# Editing a nanobody against a MoaD/ThiS family protein

The target is a MoaD/ThiS family protein from a Verrucomicrobiae bacterium.

Target sequence: MPQVTFSYTGQLANAAGTPEETLDLAEGALLRAALDDLASRYDGRWREMIFDDGGNVRSTVLIVLDGEQATGDKNAISLDGVRTVMLMTPIAGG

Starting nanobody, numbered sequentially along the chain: QVQLQESGGGLVQAGGSLRLSCAASGSTSTPEYMGWYRQAPGKQREFVAISVKGLLLYAGSVKGRFTISRDNAKNTVYLQMNSLEPEDTAVYYCNVYVDDGDYWGQGTQVTVSA

Predicted complex (target, then binder):
Amino acid sequence: MPQVTFSYTGQLANAAGTPEETLDLAEGALLRAALDDLASRYDGRWREMIFDDGGNVRSTVLIVLDGEQATGDKNAISLDGVRTVMLMTPIAGG
Amino acid sequence: QVQLQESGGGLVQAGGSLRLSCAASGSTSTPEYMGWYRQAPGKQREFVAISVKGLLLYAGSVKGRFTISRDNAKNTVYLQMNSLEPEDTAVYYCNVYVDDGDYWGQGTQVTVSA
Repeated sequence: MPQVTFSYTGQLANAAGTPEETLDLAEGALLRAALDDLASRYDGRWREMIFDDGGNVRSTVLIVLDGEQATGDKNAISLDGVRTVMLMTPIAGG
Repeated sequence: QVQLQESGGGLVQAGGSLRLSCAASGSTSTPEYMGWYRQAPGKQREFVAISVKGLLLYAGSVKGRFTISRDNAKNTVYLQMNSLEPEDTAVYYCNVYVDDGDYWGQGTQVTVSA
């Protein structure tokens, strides 16, 4: 199975208790599916930093795939061929 | 306490250049990341450029035109903005993560006229 390494920055690393972790994902997996899996592993703080109250990925979350920022619909991003995902979510002001 | 000082904004004609600076003071360690976001009227704040964990990352709309750099001795991040377009008009905000805190500058206006 393809392995994808997720790395975390700032407070997100603290919420995960690790600066990075590796997931075994199905070929062609979507980023959204991986984020849902990761959210199920942690208590609510990690999830709250990534998802808003409506269950959407927050607009302030920066997603970096193999060193390049992913753009567009975050629910449609494919991880096919991707080796690394860095997630960054600065704490939004008010 | 950590404080951010932003400078370098202003009014410029299309095709022109500006350089933004943001100095972080009062921290006990080197920032994990320093970068820039921007917000135009009626839009959400959007990513521009960031220096994080040895990587320099850019939004696609500014890649090739903007350059981010850091001076870690001064805890200062710079954004060199070249070939400015009217669509770059926004308030630019410095963002810094240091000493387990996320900090935002007050914002500096950049206005690009046709």

Every structure and binding outcome here is a computed estimate, and none has been measured.

## Tyr33→Phe + Ile50→Met + Asp100→Asn

Next to the starting nanobody, the Tyr33→Phe + Ile50→Met + Asp100→Asn design is predicted to bind about equally well. Without its hydroxyl, binder residue 33 in CDR1 keeps target Met88 but loses Thr9. In CDR2, the longer Met50 reaches target Leu62 as well as Met88, while Asn100 in CDR3 retains the backbone hydrogen bond to target Gln11. The changes may offset each other, and none is kept.

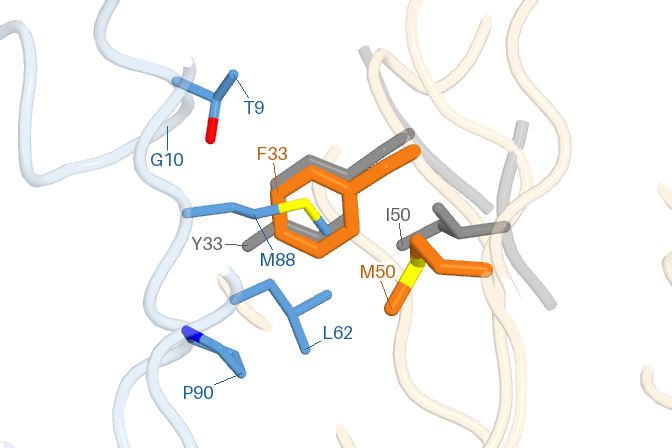
Tyr33→Phe + Ile50→Met near target Thr9, Leu62 and Met88, with old side chains gray, new ones orange and target residues blue. Dashes in these pictures mark polar contacts in a single prediction; a bond that most other predictions lack is treated as absent in the text.

## Ile50→Leu + Asp100→Asn

Predicted affinity after Ile50→Leu + Asp100→Asn is essentially unchanged. Leucine lies against target Met88 just as isoleucine does. Asn100 holds on to target Gln11 and adds a hydrogen bond to Asn14, but the pair brings no net benefit and is set aside.

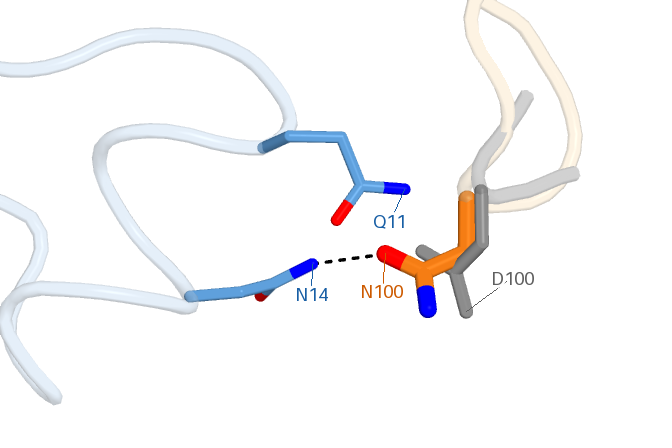
Asp100→Asn beside target Gln11 and Asn14.

## Asp100→Ser

Asp100→Ser, in CDR3, has a roughly neutral influence on modelled binding. The bond to target Gln11 comes from the binder's backbone, which probably explains why a different side chain is tolerated. Binder Lys53 also gains a hydrogen bond to target Ser7. The starting nanobody remains the best design so far.

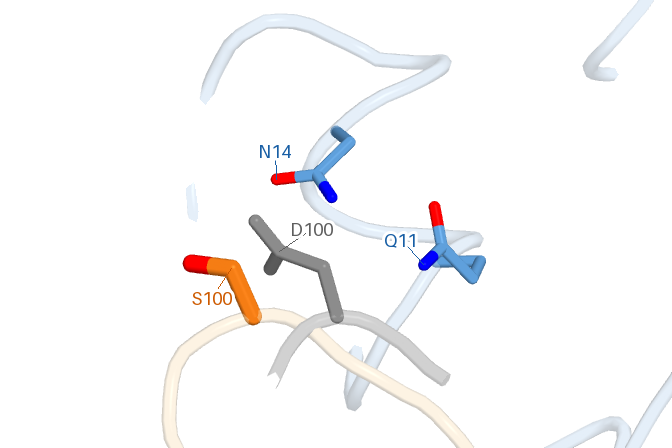
Asp100→Ser with target Gln11 and Asn14.

## Leu57→Ile

Should Leu57→Ile be made, recognition of the target is expected to improve. Both side chains rest on target Val64 from CDR2, and isoleucine, branching closer to the backbone, may fit this hydrophobic strand more snugly. The bond from binder Lys53 to target Ser7 appears again, though it came with no gain in the previous design. Ile57 is carried forward.

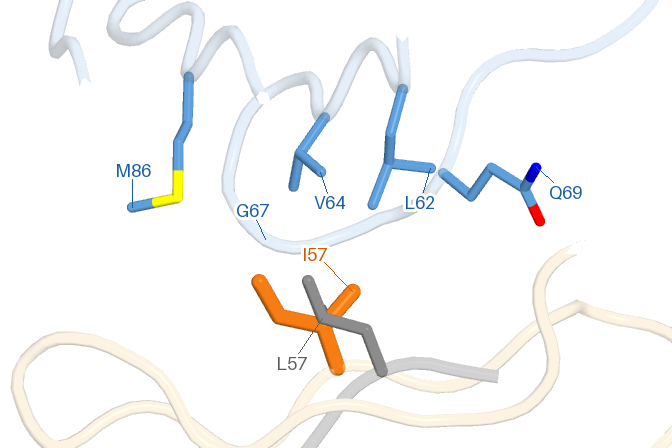
Leu57→Ile among target Leu62, Val64 and Met86.

## Ile57→Phe + Tyr97→Phe + Asp100→Tyr

The Ile57→Phe + Tyr97→Phe + Asp100→Tyr design shows a large loss in predicted affinity. Phe57 spreads beyond target Val64 to Gly67 and Met86, while the edited CDR3 positions keep their contacts. However, binder Val52 leaves target Met88, and Lys53 loses its bond to Ser7. The ring at 57 may crowd CDR2, but this design cannot single out one edit. All are dropped.

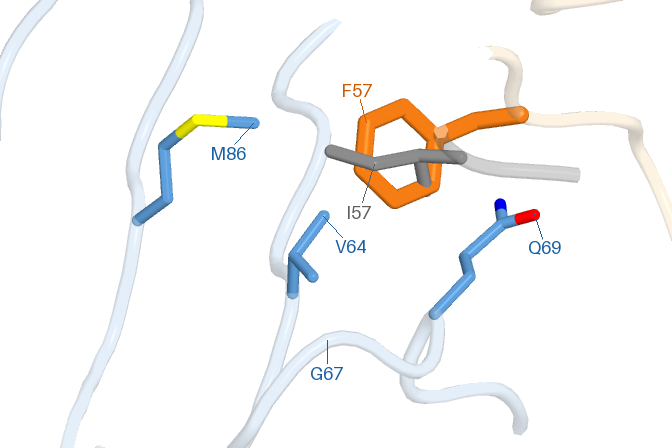
Ile57→Phe near target Val64, Gly67 and Met86.

## Val52→Asn + Gly101→Pro

Compared with the best design so far, Val52→Asn + Gly101→Pro is predicted to bind far worse. Binder Val52 sits against target Met86 and Met88, whereas the polar asparagine only grazes Thr9 and Met86. Neighboring Lys53 loses its bonds to target Ser7 and the Tyr8 backbone, and binder Glu32 stops packing against Thr9. A new contact between framework Gln44 and target Ser59 does not compensate.

Residue 101 merely brushes target Gln11 either way. The methionines probably prefer a nonpolar partner, although proline could also strain CDR3. Neither edit stays.

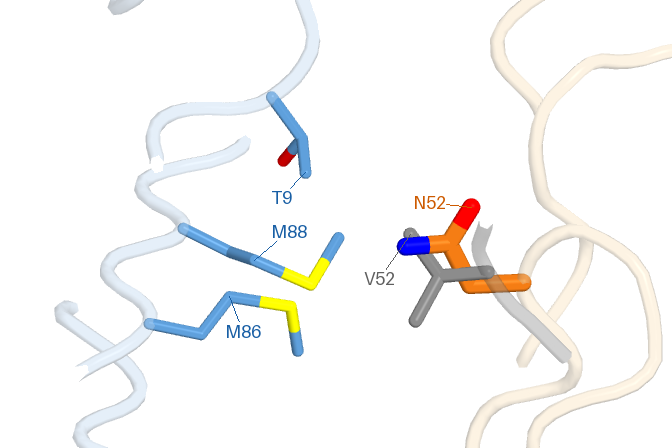
Val52→Asn facing target Thr9, Met86 and Met88.

## Tyr97→Phe

After Tyr97→Phe alone, computed affinity is about the same. Either CDR3 ring covers target Gly10 and Gln11, so the hydroxyl seems dispensable here. That also makes this edit an unlikely cause of the earlier loss alongside Phe57 and Tyr100. Tyr97 stays.

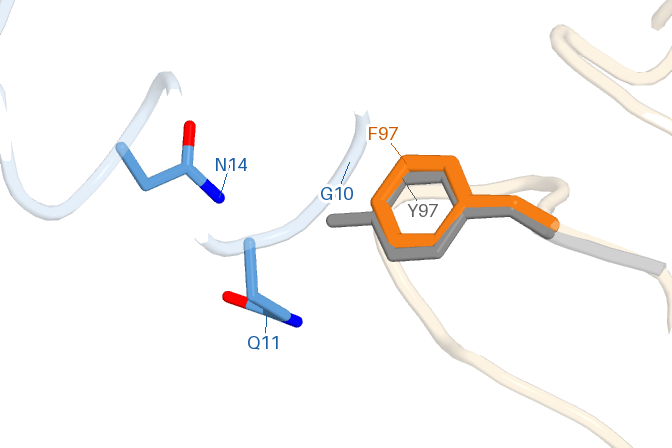
Tyr97→Phe by target Gly10, Gln11 and Asn14.

## Val52→Ala + Asp100→Gln + Asp102→Ser

Together, Val52→Ala + Asp100→Gln + Asp102→Ser strongly disfavor predicted binding. The complex has no reliable placement, so only the old contacts offer clues. Alanine shortens the binder side chain that meets target Met86 and Met88. Serine replaces a CDR3 aspartate that lies against target Pro90 and hydrogen-bonds to the Ile91 backbone. Either could matter, as could Gln100, and the design is discarded.

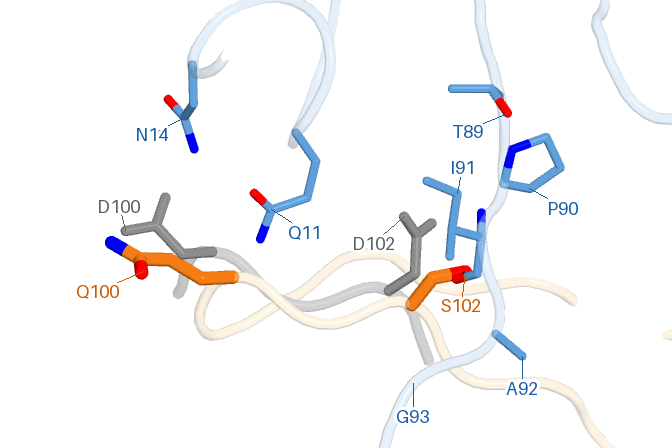
Asp102→Ser + Asp100→Gln with target Gln11, Asn14, Pro90 and Ile91.

## Ile57→Val + Tyr58→Ala + Asn95→Lys

With Ile57→Val + Tyr58→Ala + Asn95→Lys, recognition is expected to deteriorate sharply. Val57 still meets target Val64, Ala58 gives up only a glancing contact with Gln69, and binder Leu55 picks up Met86.

The larger disruption is around CDR3. Lys95 still touches target Pro90, but binder Asp102 and Trp104 no longer do, and Asp102 loses its bond to the Ile91 backbone. A long, charged lysine may push these neighbors aside, though it is not tested alone. No edit is retained.

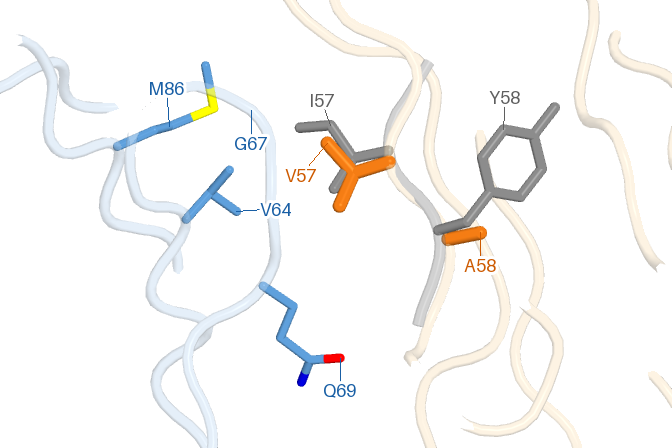
Ile57→Val + Tyr58→Ala near target Val64, Gly67 and Gln69.

## Ile50→Thr + Asp99→Gly

The Ile50→Thr + Asp99→Gly design gains predicted affinity. The smaller, more polar threonine keeps isoleucine's branched shape and its contact with target Met88. Binder residue 99 in CDR3 has no stable target contact before or after, though glycine might relax the loop. The contacts do not explain the gain, and both edits join the best design so far.

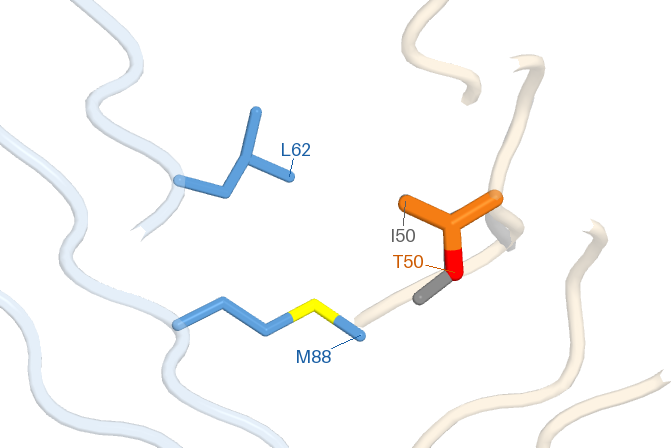
Ile50→Thr beside target Leu62 and Met88.

## Tyr33→Leu + Thr50→Phe

Against this updated binder, Tyr33→Leu + Thr50→Phe is predicted to bind much worse, and its position on the target is uncertain. Binder Tyr33 spans target Thr9, Met88 and Pro90 in the best design so far, a reach leucine may not match. Phenylalanine at 50 could also be too bulky beside Met88. Both are left behind.

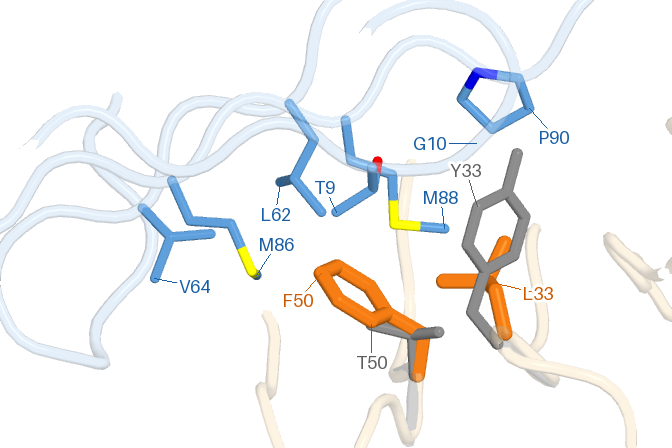
Tyr33→Leu + Thr50→Phe laid onto the earlier design's pose, near target Thr9, Met88 and Pro90.

## Asn95→Gly

Modelled affinity after Asn95→Gly is greatly reduced. Binder Asn95 rests against target Pro90, while glycine loses that contact and only skims Ile91. Binder Trp104 gains packing on Ile91, but Asp102 loses its bond to that residue's backbone, and Asp100 loses a bond to target Asn14.

This lone edit suggests that Asn95 both supports the target's proline and organizes CDR3, which also fits the disruption seen with lysine. Asparagine stays.

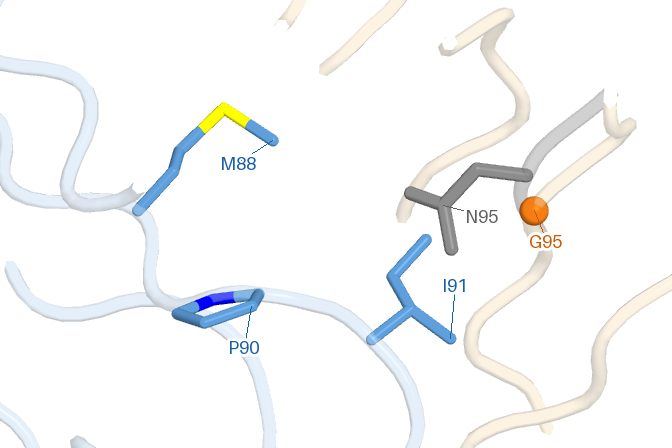
Asn95→Gly with target Met88, Pro90 and Ile91.

## Thr50→Trp + Tyr58→Lys + Ala59→Tyr

Thr50→Trp + Tyr58→Lys + Ala59→Tyr, all in CDR2, heavily disfavor computed binding and leave no trustworthy arrangement of the complex. The original binder residues at 58 and 59 only brush target Gln69, while Thr50 sits directly against Met88. As with phenylalanine, a large ring at 50 may not fit, but the accompanying edits prevent a firm conclusion. None goes forward.

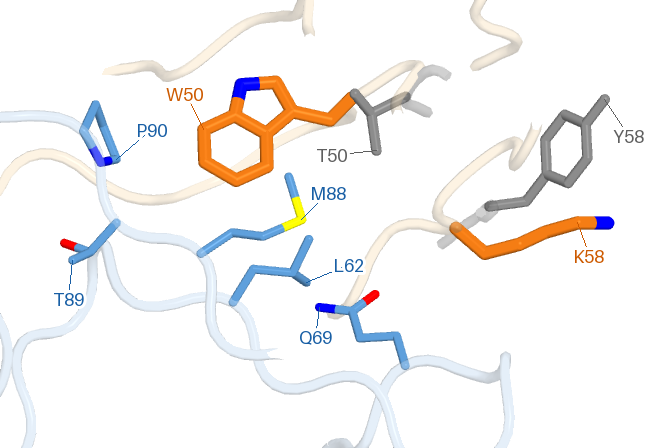
Thr50→Trp + Tyr58→Lys near target Leu62, Gln69 and Met88.

## Glu32→His + Val52→Gln + Asp102→Ile

If Glu32→His + Val52→Gln + Asp102→Ile are made, recognition is predicted to fall steeply. No dependable binding geometry emerges. Binder Glu32 and Asp102 normally hydrogen-bond to the backbones of target Gly10 and Ile91, respectively, and isoleucine has no polar side chain to offer. Glutamine also puts an amide where Val52 meets target Met86. Any of these could contribute, and all are dropped.

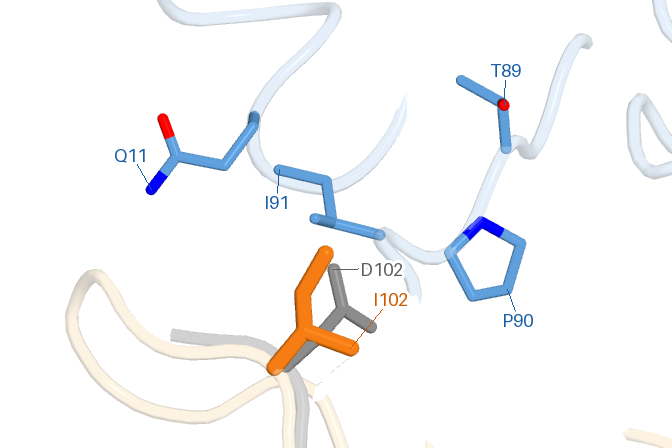
Asp102→Ile laid onto the earlier design's pose, beside target Pro90 and Ile91.

## Thr30→Ser + Ala59→Asn + Gly101→Asn

For Thr30→Ser + Ala59→Asn + Gly101→Asn, the prediction is a gain in affinity. Binder residue 30 in CDR1 stays clear of the target, and Asn59 grazes target Gln69 as alanine does. Asn101 gives up a faint contact with target Gln11, and binder Trp104 leaves Gly93. These contacts do not account for the improvement, though small polar residues may subtly reshape the loops. The edits are all carried forward.

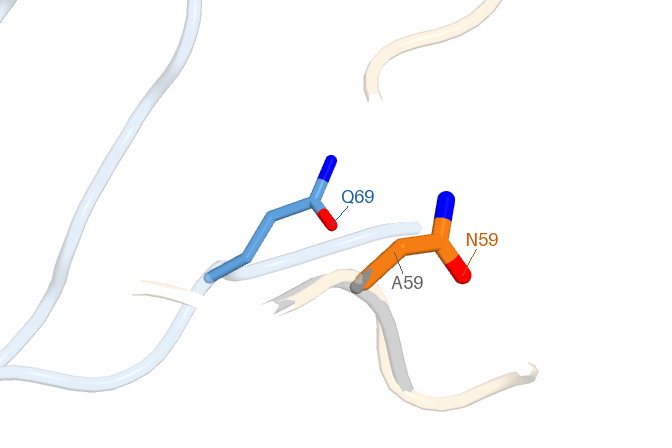
Ala59→Asn next to target Gln69.

## Asn95→Asp + Tyr97→His

Beside the best design so far, Asn95→Asp + Tyr97→His is predicted to bind far more weakly. Asp95 still touches target Pro90 but brings a negative charge to that nonpolar ring. The smaller His97 keeps target Gly10 while losing tyrosine's packing and backbone-directed hydrogen bond at Gln11. Binder Ile57 also slips off target Gly67. Either edit could be responsible, and neither is kept.

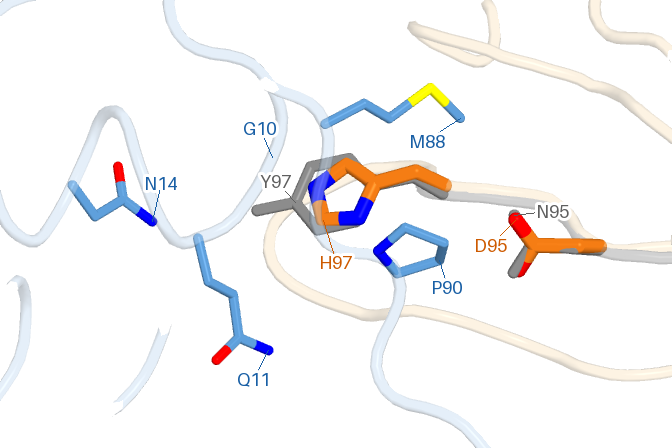
Tyr97→His + Asn95→Asp with target Gly10, Gln11 and Pro90.

## The resulting nanobody

The best design overall carries Thr30→Ser + Ile50→Thr + Leu57→Ile + Ala59→Asn + Asp99→Gly + Gly101→Asn. It is predicted to bind far better than the start, with a confidently modelled interface.

Final sequence: QVQLQESGGGLVQAGGSLRLSCAASGSTSSPEYMGWYRQAPGKQREFVATSVKGLLIYNGSVKGRFTISRDNAKNTVYLQMNSLEPEDTAVYYCNVYVGDNDYWGQGTQVTVSA

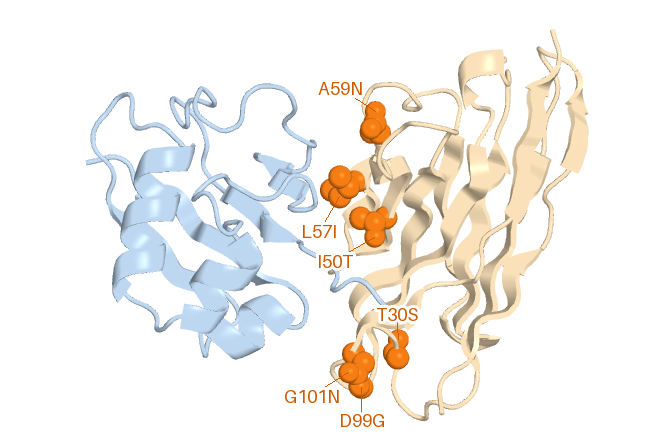
The whole final complex, with the target pale blue, the binder pale orange and side chains that differ from the start as orange spheres.

## What this target wants

The predictions favor compact binder side chains against the target's hydrophobic strands: Thr50 on Met88, Val52 on Met86 and Ile57 on Val64. Framework Phe47 covers target Leu62 and Gln69, and framework Lys63 forms a salt bridge with target Glu68.

Around target Pro90, they favor keeping the neutral Asn95 and the surrounding binder rings of Tyr33, Tyr37 and Trp104, with Asp102 and Trp104 hydrogen-bonding to the target's Ile91 backbone. Along target Ser7 to Gln11, binder Glu32 and Lys53 supply hydrogen bonds, and position 97 suits tyrosine or phenylalanine. Binder position 100 bonds through its backbone and accepts aspartate, asparagine or serine.

The clearest thing to avoid is removing the side chain at binder position 95. Designs with a charge there, aromatic rings at 50 or 57, or replacements for Val52 or Asp102 also fare much worse in the predictions, though always alongside other edits.